Interviewer: The target is a bacterial DUF5615 domain-containing protein: MFKVIPIYCDEDVDILIKPLLEAKGFKVLTTLDEKMLKASDIQQIEYAIKKRYIFLTHNRAHFEELYTELIAKSIDHPGVIIATRRNVYELARRVSKVLSGYTQENIKNKLLYV

The starting minibinder is: NEEAVIEIARGALRIMREFMALPRPNQASADAATKRIRALLDKEFAKLPDTPGTRPRKQLMPEAFPASLESYLQ

Structure prediction before any mutation:
């Protein structure tokens, strides 16, 4: 489990990201996989915190606000990747490249952009 | 002091947003944004009491943002 970084993808992320990142050795879960399609953004990040999943999203403004609240309340989170909308193959490349520099432990509480 | 930490984080995120909105962000503009963020954090956290609630946030925020700028350039 330590060797496999679990990534939880927001519903806005192209679902093809899952097989692409899995081919690179990551564990990928979508909101569909976790039956969270109707959950609010706060419920999504709370779920990711509970499961210790790294959260991948395109919704920068909303999750930046949630990040400030987590910091202010000293609530640990497993890391958040905010991605611009890109070709899904390019997105997978950038996500995998960024994550290659981290462990699950040292990505904790980080806000990363790709 | 939660409100103060939130405002400091918002300030840092604004500098990040300005950097990402540049037409051609590069290492030089990332370095400039990093200097601005570090200066903001140093100045604003110096005004806060040195408590367990602010101490870990002071240490984490400066390290988080430089990594974010470099990841964006790749």
């Amino acid at each position: 489990m330590f060797k496999v970084i679990p990534i939880y993808c927001d519903e806005d992320v192209d679902i093809l990201i899952k097989p692409l990142l899995e081919a690179k050795g990551f564990k990928v879960l979508t909101t569909l996989d976790e039956k969270m399609l109707k959950a609010s953004d706060i419920q999504q990040i709370e779920y990711a915190i509970k499961k210790r999943y790294i959260f991948l999203t395109h919704n920068r403004a909303h999750f930046e606000e949630l990040y400030t609240e987590l910091i202010a309340k000293s609530i640990d989170h497993p890391g958040v990747i905010i991605a611009t909308r890109r070709n899904v193959y390019e997105l997978a490349r950038r996500v995998s490249k960024v994550l290659s520099g981290y462990t699950q432990e040292n990505i904790k509480n980080k806000l990363l952009y790709v | 002091n939660e409100e103060a930490v939130i405002e400091i984080a918002r300030g840092a995120l604004r500098i990040m947003r300005e950097f990402m909105a540049l037409p051609r962000p590069n290492q030089a503009s990332a370095d400039a944004a990093t200097k601005r963020i570090r200066a903001l954090l140093d100045k604003e956290f110096a005004k806060l009491p040195d408590t367990p609630g602010t101490r870990p946030r002071k240490q984490l925020m400066p390290e988080a943002f430089p990594a974010s700028l470099e990841s964006y350039l790749q």

Designer: All structures and binding outcomes here are computed predictions, not laboratory measurements.

Interviewer: Do the binder substitutions R17W and F65N undermine what the starting design does well?

Designer: Yes, they undermine its predicted binding. In helix 1, R17 forms a salt bridge with target E64, whereas W17 hydrogen-bonds to it and lies against target R60. In helix 3, N65 trades a graze of target Y67 for contacts with Y102 and L112. The pose shifts, and binder S68 loses its hold on target L111 and Y113, which may outweigh the gains. The start remains the incumbent.

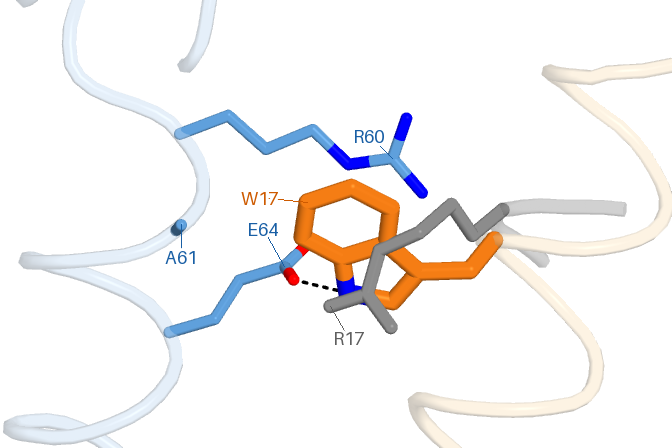
R17W beside target R60 and E64, with the old side chain gray, the new one orange and target residues blue. The close-ups each come from a single predicted structure, whose polar contacts are dashed; the text follows the consensus of the predictions, so the two can differ.

Interviewer: Is the R57Q variant going to bind worse?

Designer: No, far better in the prediction. The arginine in helix 3 only rests against target I71. Glutamine keeps that contact and hydrogen-bonds to target S74 and the backbone of I71 and A72. Its amide can both donate and accept hydrogen bonds, which probably suits this helix end. It becomes the incumbent.

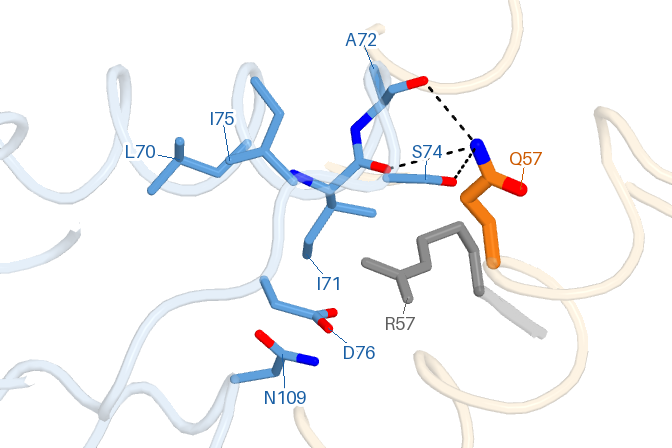
R57Q with target I71, A72 and S74.

Interviewer: I need a binder at least as good as the incumbent. Does L60P clear that bar?

Designer: No, it is predicted to fall far short. Binder L60 sits against target N109, while the variant has no reliable placement. Proline lacks a backbone NH and probably disrupts helix 3.

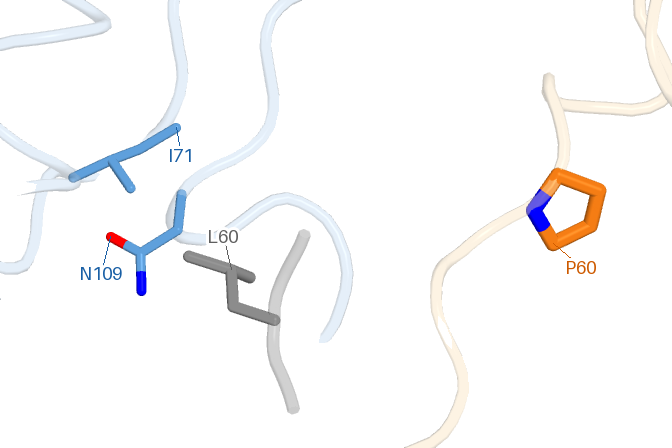
L60P laid onto the earlier pose, near target I71 and N109.

Interviewer: Do E2F and S71I impair binding?

Designer: Yes, predicted binding is badly impaired. Binder F2 keeps target A72 and adds K73. Binder S71, however, touches target L112 and hydrogen-bonds to the Y113 backbone, and isoleucine exchanges that for contact with V98. Losing the hydroxyl is a plausible cause, though the substitutions are not separated.

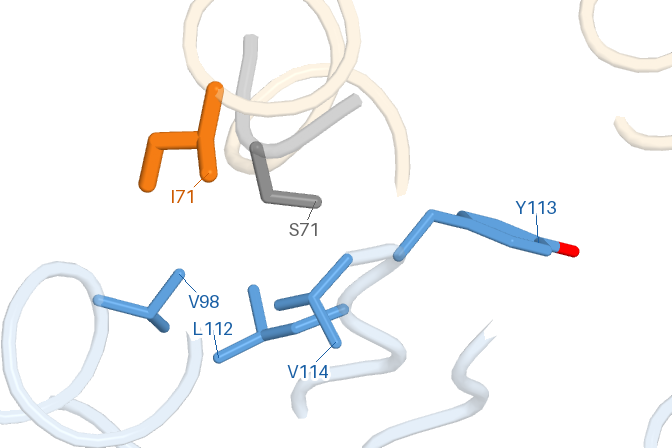
S71I with target V98, L112 and Y113.

Interviewer: Does E63Q undermine the incumbent?

Designer: Yes, modelled binding weakens. E63, in binder helix 3, forms a salt bridge with target K110, and neutral glutamine finds no lasting partner. Small rearrangements that add contacts elsewhere apparently do not compensate.

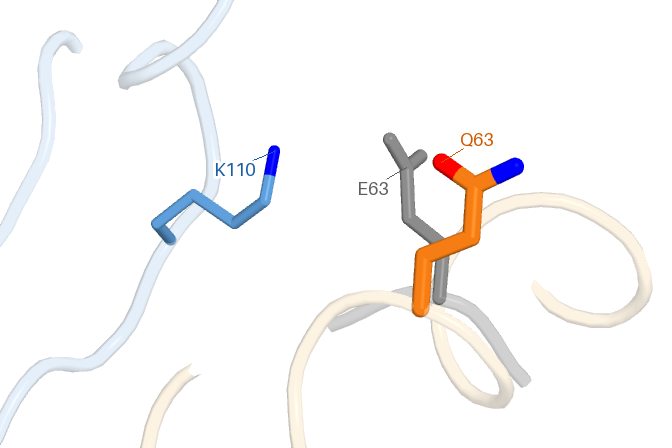
E63Q beside target K110.

Interviewer: Will a variant with I6K and R24D bind worse?

Designer: Yes, worse by prediction. Binder I6 touches target A72, and lysine adds T68 and a salt bridge to E69. Binder loop position 24 has no steady contact either way, while E63 stops packing against target K110. The contacts do not clearly explain the decline.

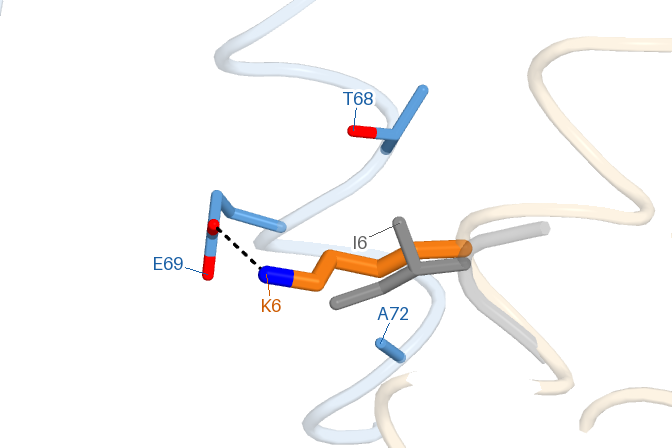
I6K with target T68, E69 and A72.

Interviewer: Does P56L with E63V at least match the incumbent?

Designer: Yes, and it is predicted to surpass it, so both carry forward. Binder position 56 only grazes target S74 before and after, and V63 gives up the salt bridge to target K110, so the contacts do not explain the gain. Removing a proline may steady helix 3. The bridge is evidently dispensable in this combination.

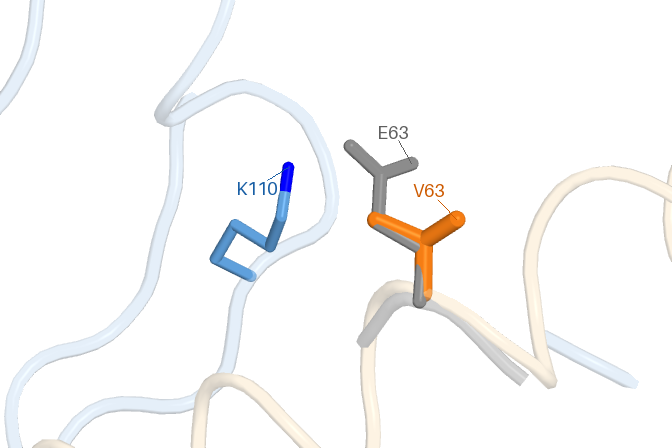
E63V beside target K110.

Interviewer: Do A9V, R10V and S71D impair binding?

Designer: Yes, severely in the prediction, with no dependable pose. In the incumbent, A9 sits against target T68, R10 pairs with target E65, and S71 bonds to the target's Y113 backbone. Crowding, a lost charge pair or an ill-placed carboxylate could each contribute.

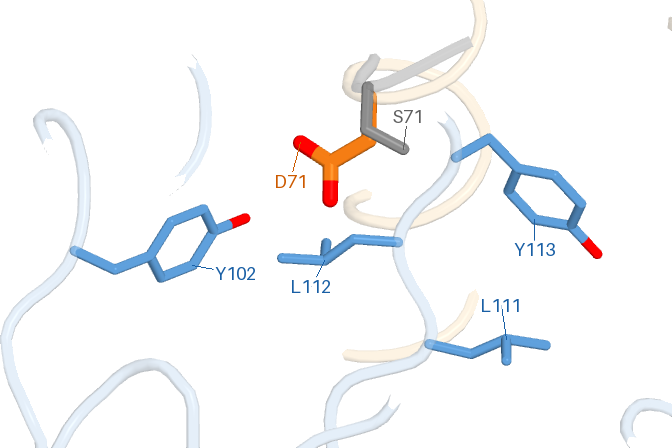
S71D laid onto the earlier pose, near target L112 and Y113.

Interviewer: Do Q57Y and Y72V undermine what the incumbent does well?

Designer: Yes, expected binding drops sharply. Binder Y57 still touches target I71 but lacks glutamine's hydrogen bond to its backbone. Binder V72 stays against target Y113 with a smaller side chain, and the backbone of binder Q74 loses its bond to target R94. Either substitution could be responsible.

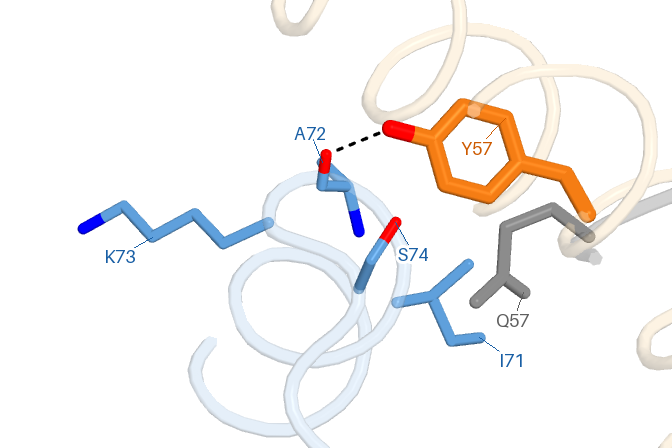
Q57Y with target I71, A72 and S74.

Interviewer: Is the variant with A9L and L13H going to bind worse?

Designer: No, about equally, as modelled. Binder L9 extends from target T68 to I71, while H13 swaps packing against target E64 for a hydrogen bond to T68. Binder F65 loses target Y67 and I71, so gains and losses may cancel. The incumbent stays.

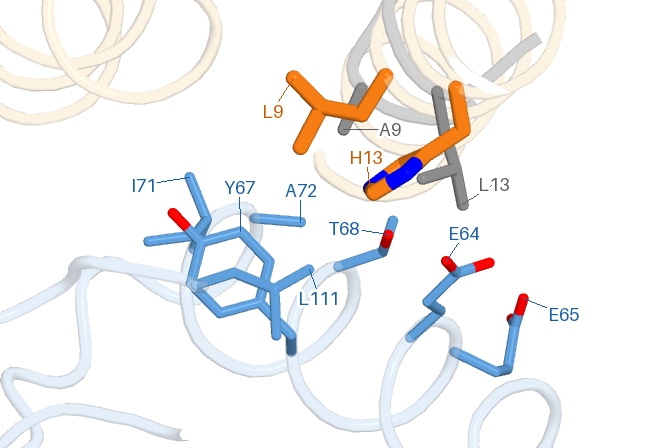
L13H and A9L with target E64, T68 and I71.

Interviewer: Does L60I clear the bar set by the incumbent?

Designer: Yes, it surpasses it in predicted binding and is kept. Leucine by now only brushes target N109, whereas isoleucine settles against it, and binder Q57 regains its bond to the target's A72 backbone. The different branching may seat helix 3 more snugly.

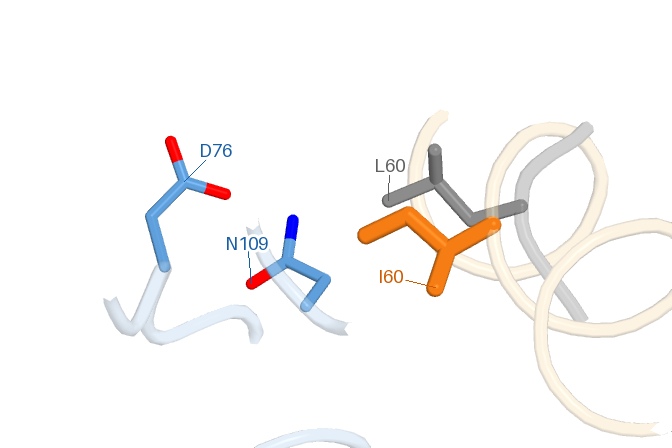
L60I with target D76 and N109.

Interviewer: Do N1D, L13F and A67S impair binding?

Designer: No, computed binding is left intact, though the incumbent stays. Binder position 1 has no steady contact, and 67 touches target K110 either way. F13 keeps target E64 and trades T68 for Y67 and L111, while binder F65 loses target Y67 and I71. The phenylalanines may compete for one patch.

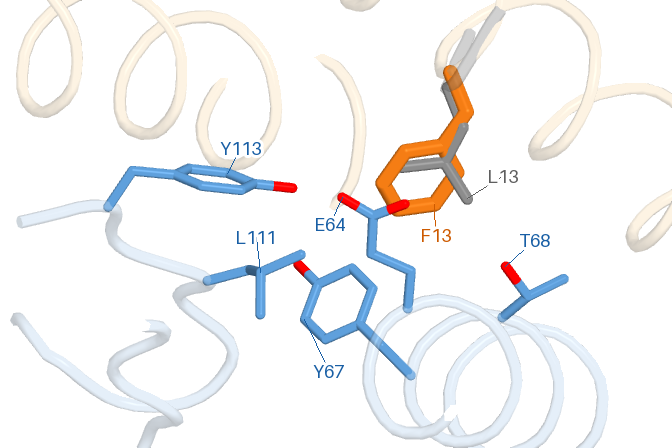
L13F with target E64, Y67 and L111.

Interviewer: Do I6A and R17S undermine the incumbent?

Designer: Yes, predicted binding suffers. Both shorten helix 1 side chains: A6 hardly reaches target A72, where isoleucine packs, and S17 loses the salt bridge to target E64. Either loss could matter.

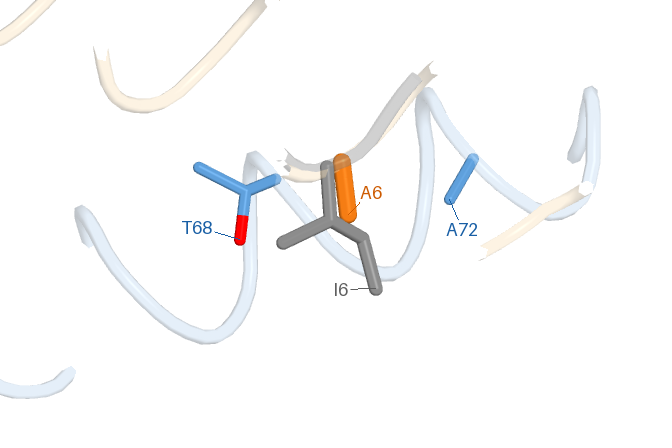
I6A with target T68 and A72.

Interviewer: Will the G53E variant bind worse?

Designer: No, it is expected to bind about equally. Glycine and glutamate alike only skim target S74 from helix 3, so the new charge seems to add little. It is not kept this round.

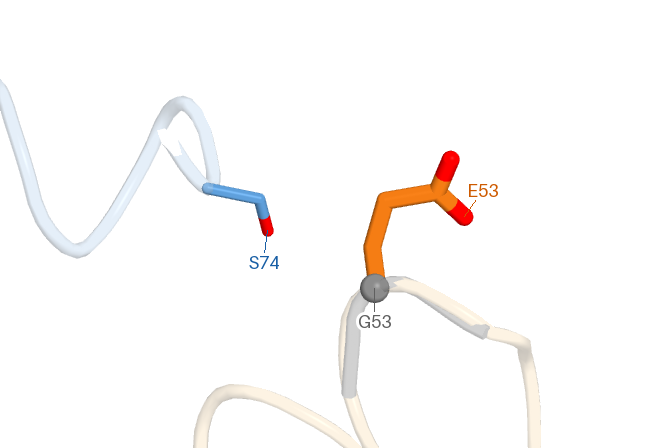
G53E beside target S74.

Interviewer: Is a variant with V63Y, S68E and Q74V at least as good as the incumbent?

Designer: No, it falls far short in the prediction and cannot be placed reliably. Binder V63 only grazes target K110, as binder Q74 does target R94 and K97. Binder S68 hydrogen-bonds to the target's L111 backbone and lies against Y113, making a larger, charged residue there the likeliest culprit.

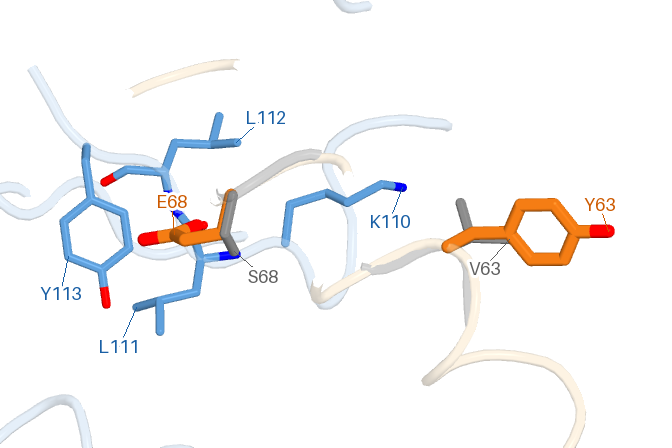
S68E and V63Y laid onto the earlier pose, near target K110, L111 and Y113.

Interviewer: Do A67M and S68I impair binding?

Designer: Yes, modelled binding is greatly impaired. Binder M67 retains target K110. I68 touches target Y67, L111 and Y113 but cannot make serine's hydrogen bond. The pose shifts, and binder R10 loses its salt bridge to target E65. Extra bulk may push the binder out of register.

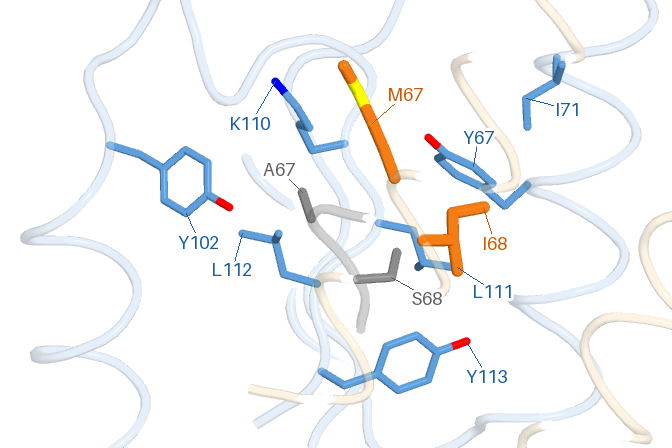
S68I and A67M with target Y67, K110, L111 and Y113.

Interviewer: Do M16V, G53E and L56K undermine what the incumbent does well?

Designer: No, they are predicted to build on it, and all are kept. Binder L56 merely rests on target S74, while lysine hydrogen-bonds to that backbone and forms a salt bridge with target D76. V16 largely withdraws from target Y113, and E53 still skims S74. Since G53E alone is neutral, lysine is the likely contributor, though it is not separated from M16V.

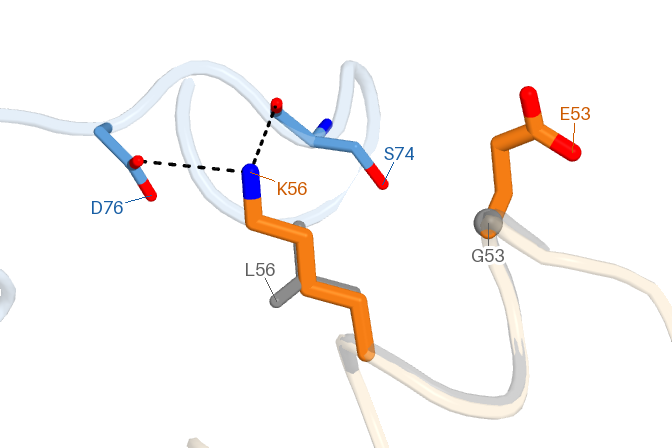
L56K and G53E with target S74 and D76.

Interviewer: Is the F65V variant going to bind worse?

Designer: Yes, worse as computed. The binder's ring spans target Y67 and I71, whereas valine scarcely reaches Y67. It is probably too short to cover this hydrophobic patch.

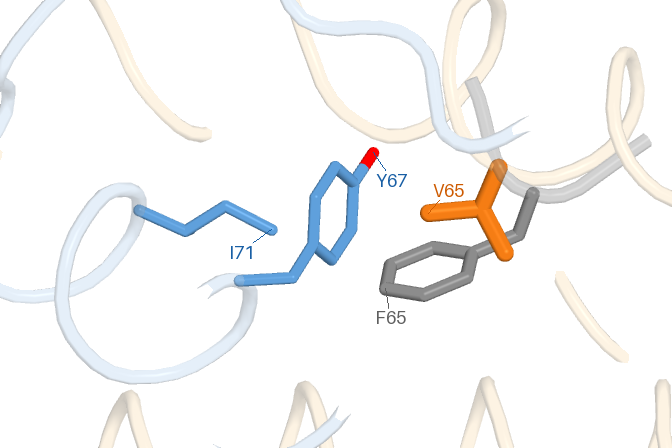
F65V with target Y67 and I71.

Interviewer: Does S68E with S71E clear the incumbent's bar?

Designer: No, it is predicted to fall far short, with no trustworthy pose. These binder serines hydrogen-bond to the backbone of target L111 and Y113. Glutamates are longer and, when charged, cannot donate hydrogen bonds, so they probably fit poorly against that strand.

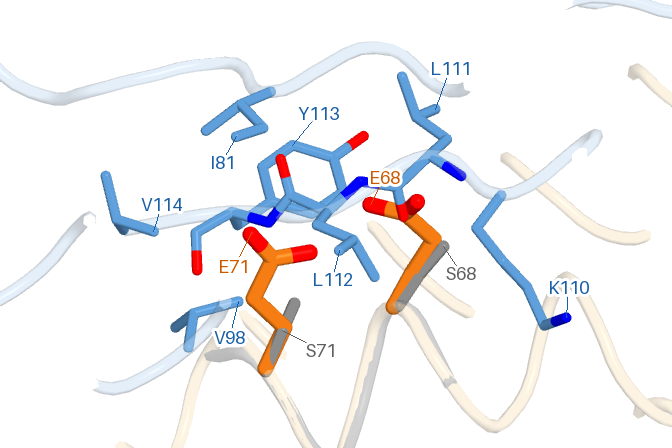
S68E and S71E laid onto the earlier pose, near target L111, L112 and Y113.

Interviewer: Which design ranks best overall?

Designer: The one carrying M16V, G53E, P56K, R57Q, L60I and E63V, predicted to bind far better than the start, with a confidently modelled interface: NEEAVIEIARGALRIVREFMALPRPNQASADAATKRIRALLDKEFAKLPDTPETRKQKQIMPVAFPASLESYLQ

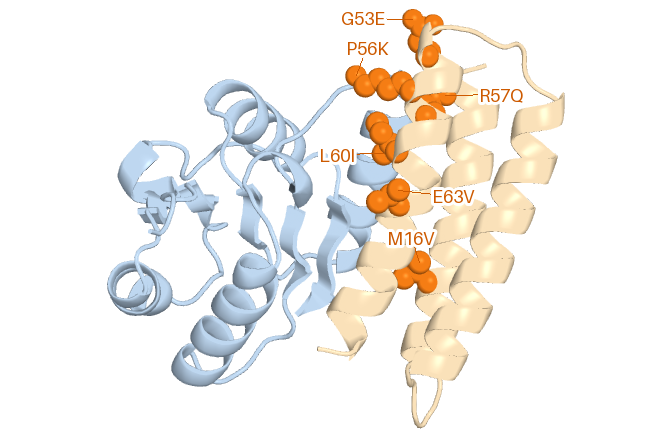
The final complex, with the target pale blue, the binder pale orange and side chains that differ from the start as orange spheres.

Interviewer: What does this target want from a binder?

Designer: The predictions favor polar partners around the target's I71 to D76 stretch: glutamine at binder position 57 for backbone hydrogen bonds, and probably lysine at 56 for target D76. They favor isoleucine at 60 against target N109 and phenylalanine at 65 across target Y67 and I71. Small hydroxyl side chains at binder 68 and 71 appear to suit the target's L111 to Y113 strand. Every variant replacing either serine ranks far worse, although none changes one alone.

On helix 1, the favored design keeps I6 against target A72, with R10 and R17 facing target E65 and E64. The predictions argue against proline at binder 60, a small side chain at 65, and bulk or negative charge in place of those serines. Added contacts offer little when they displace the ones already holding the binder in position.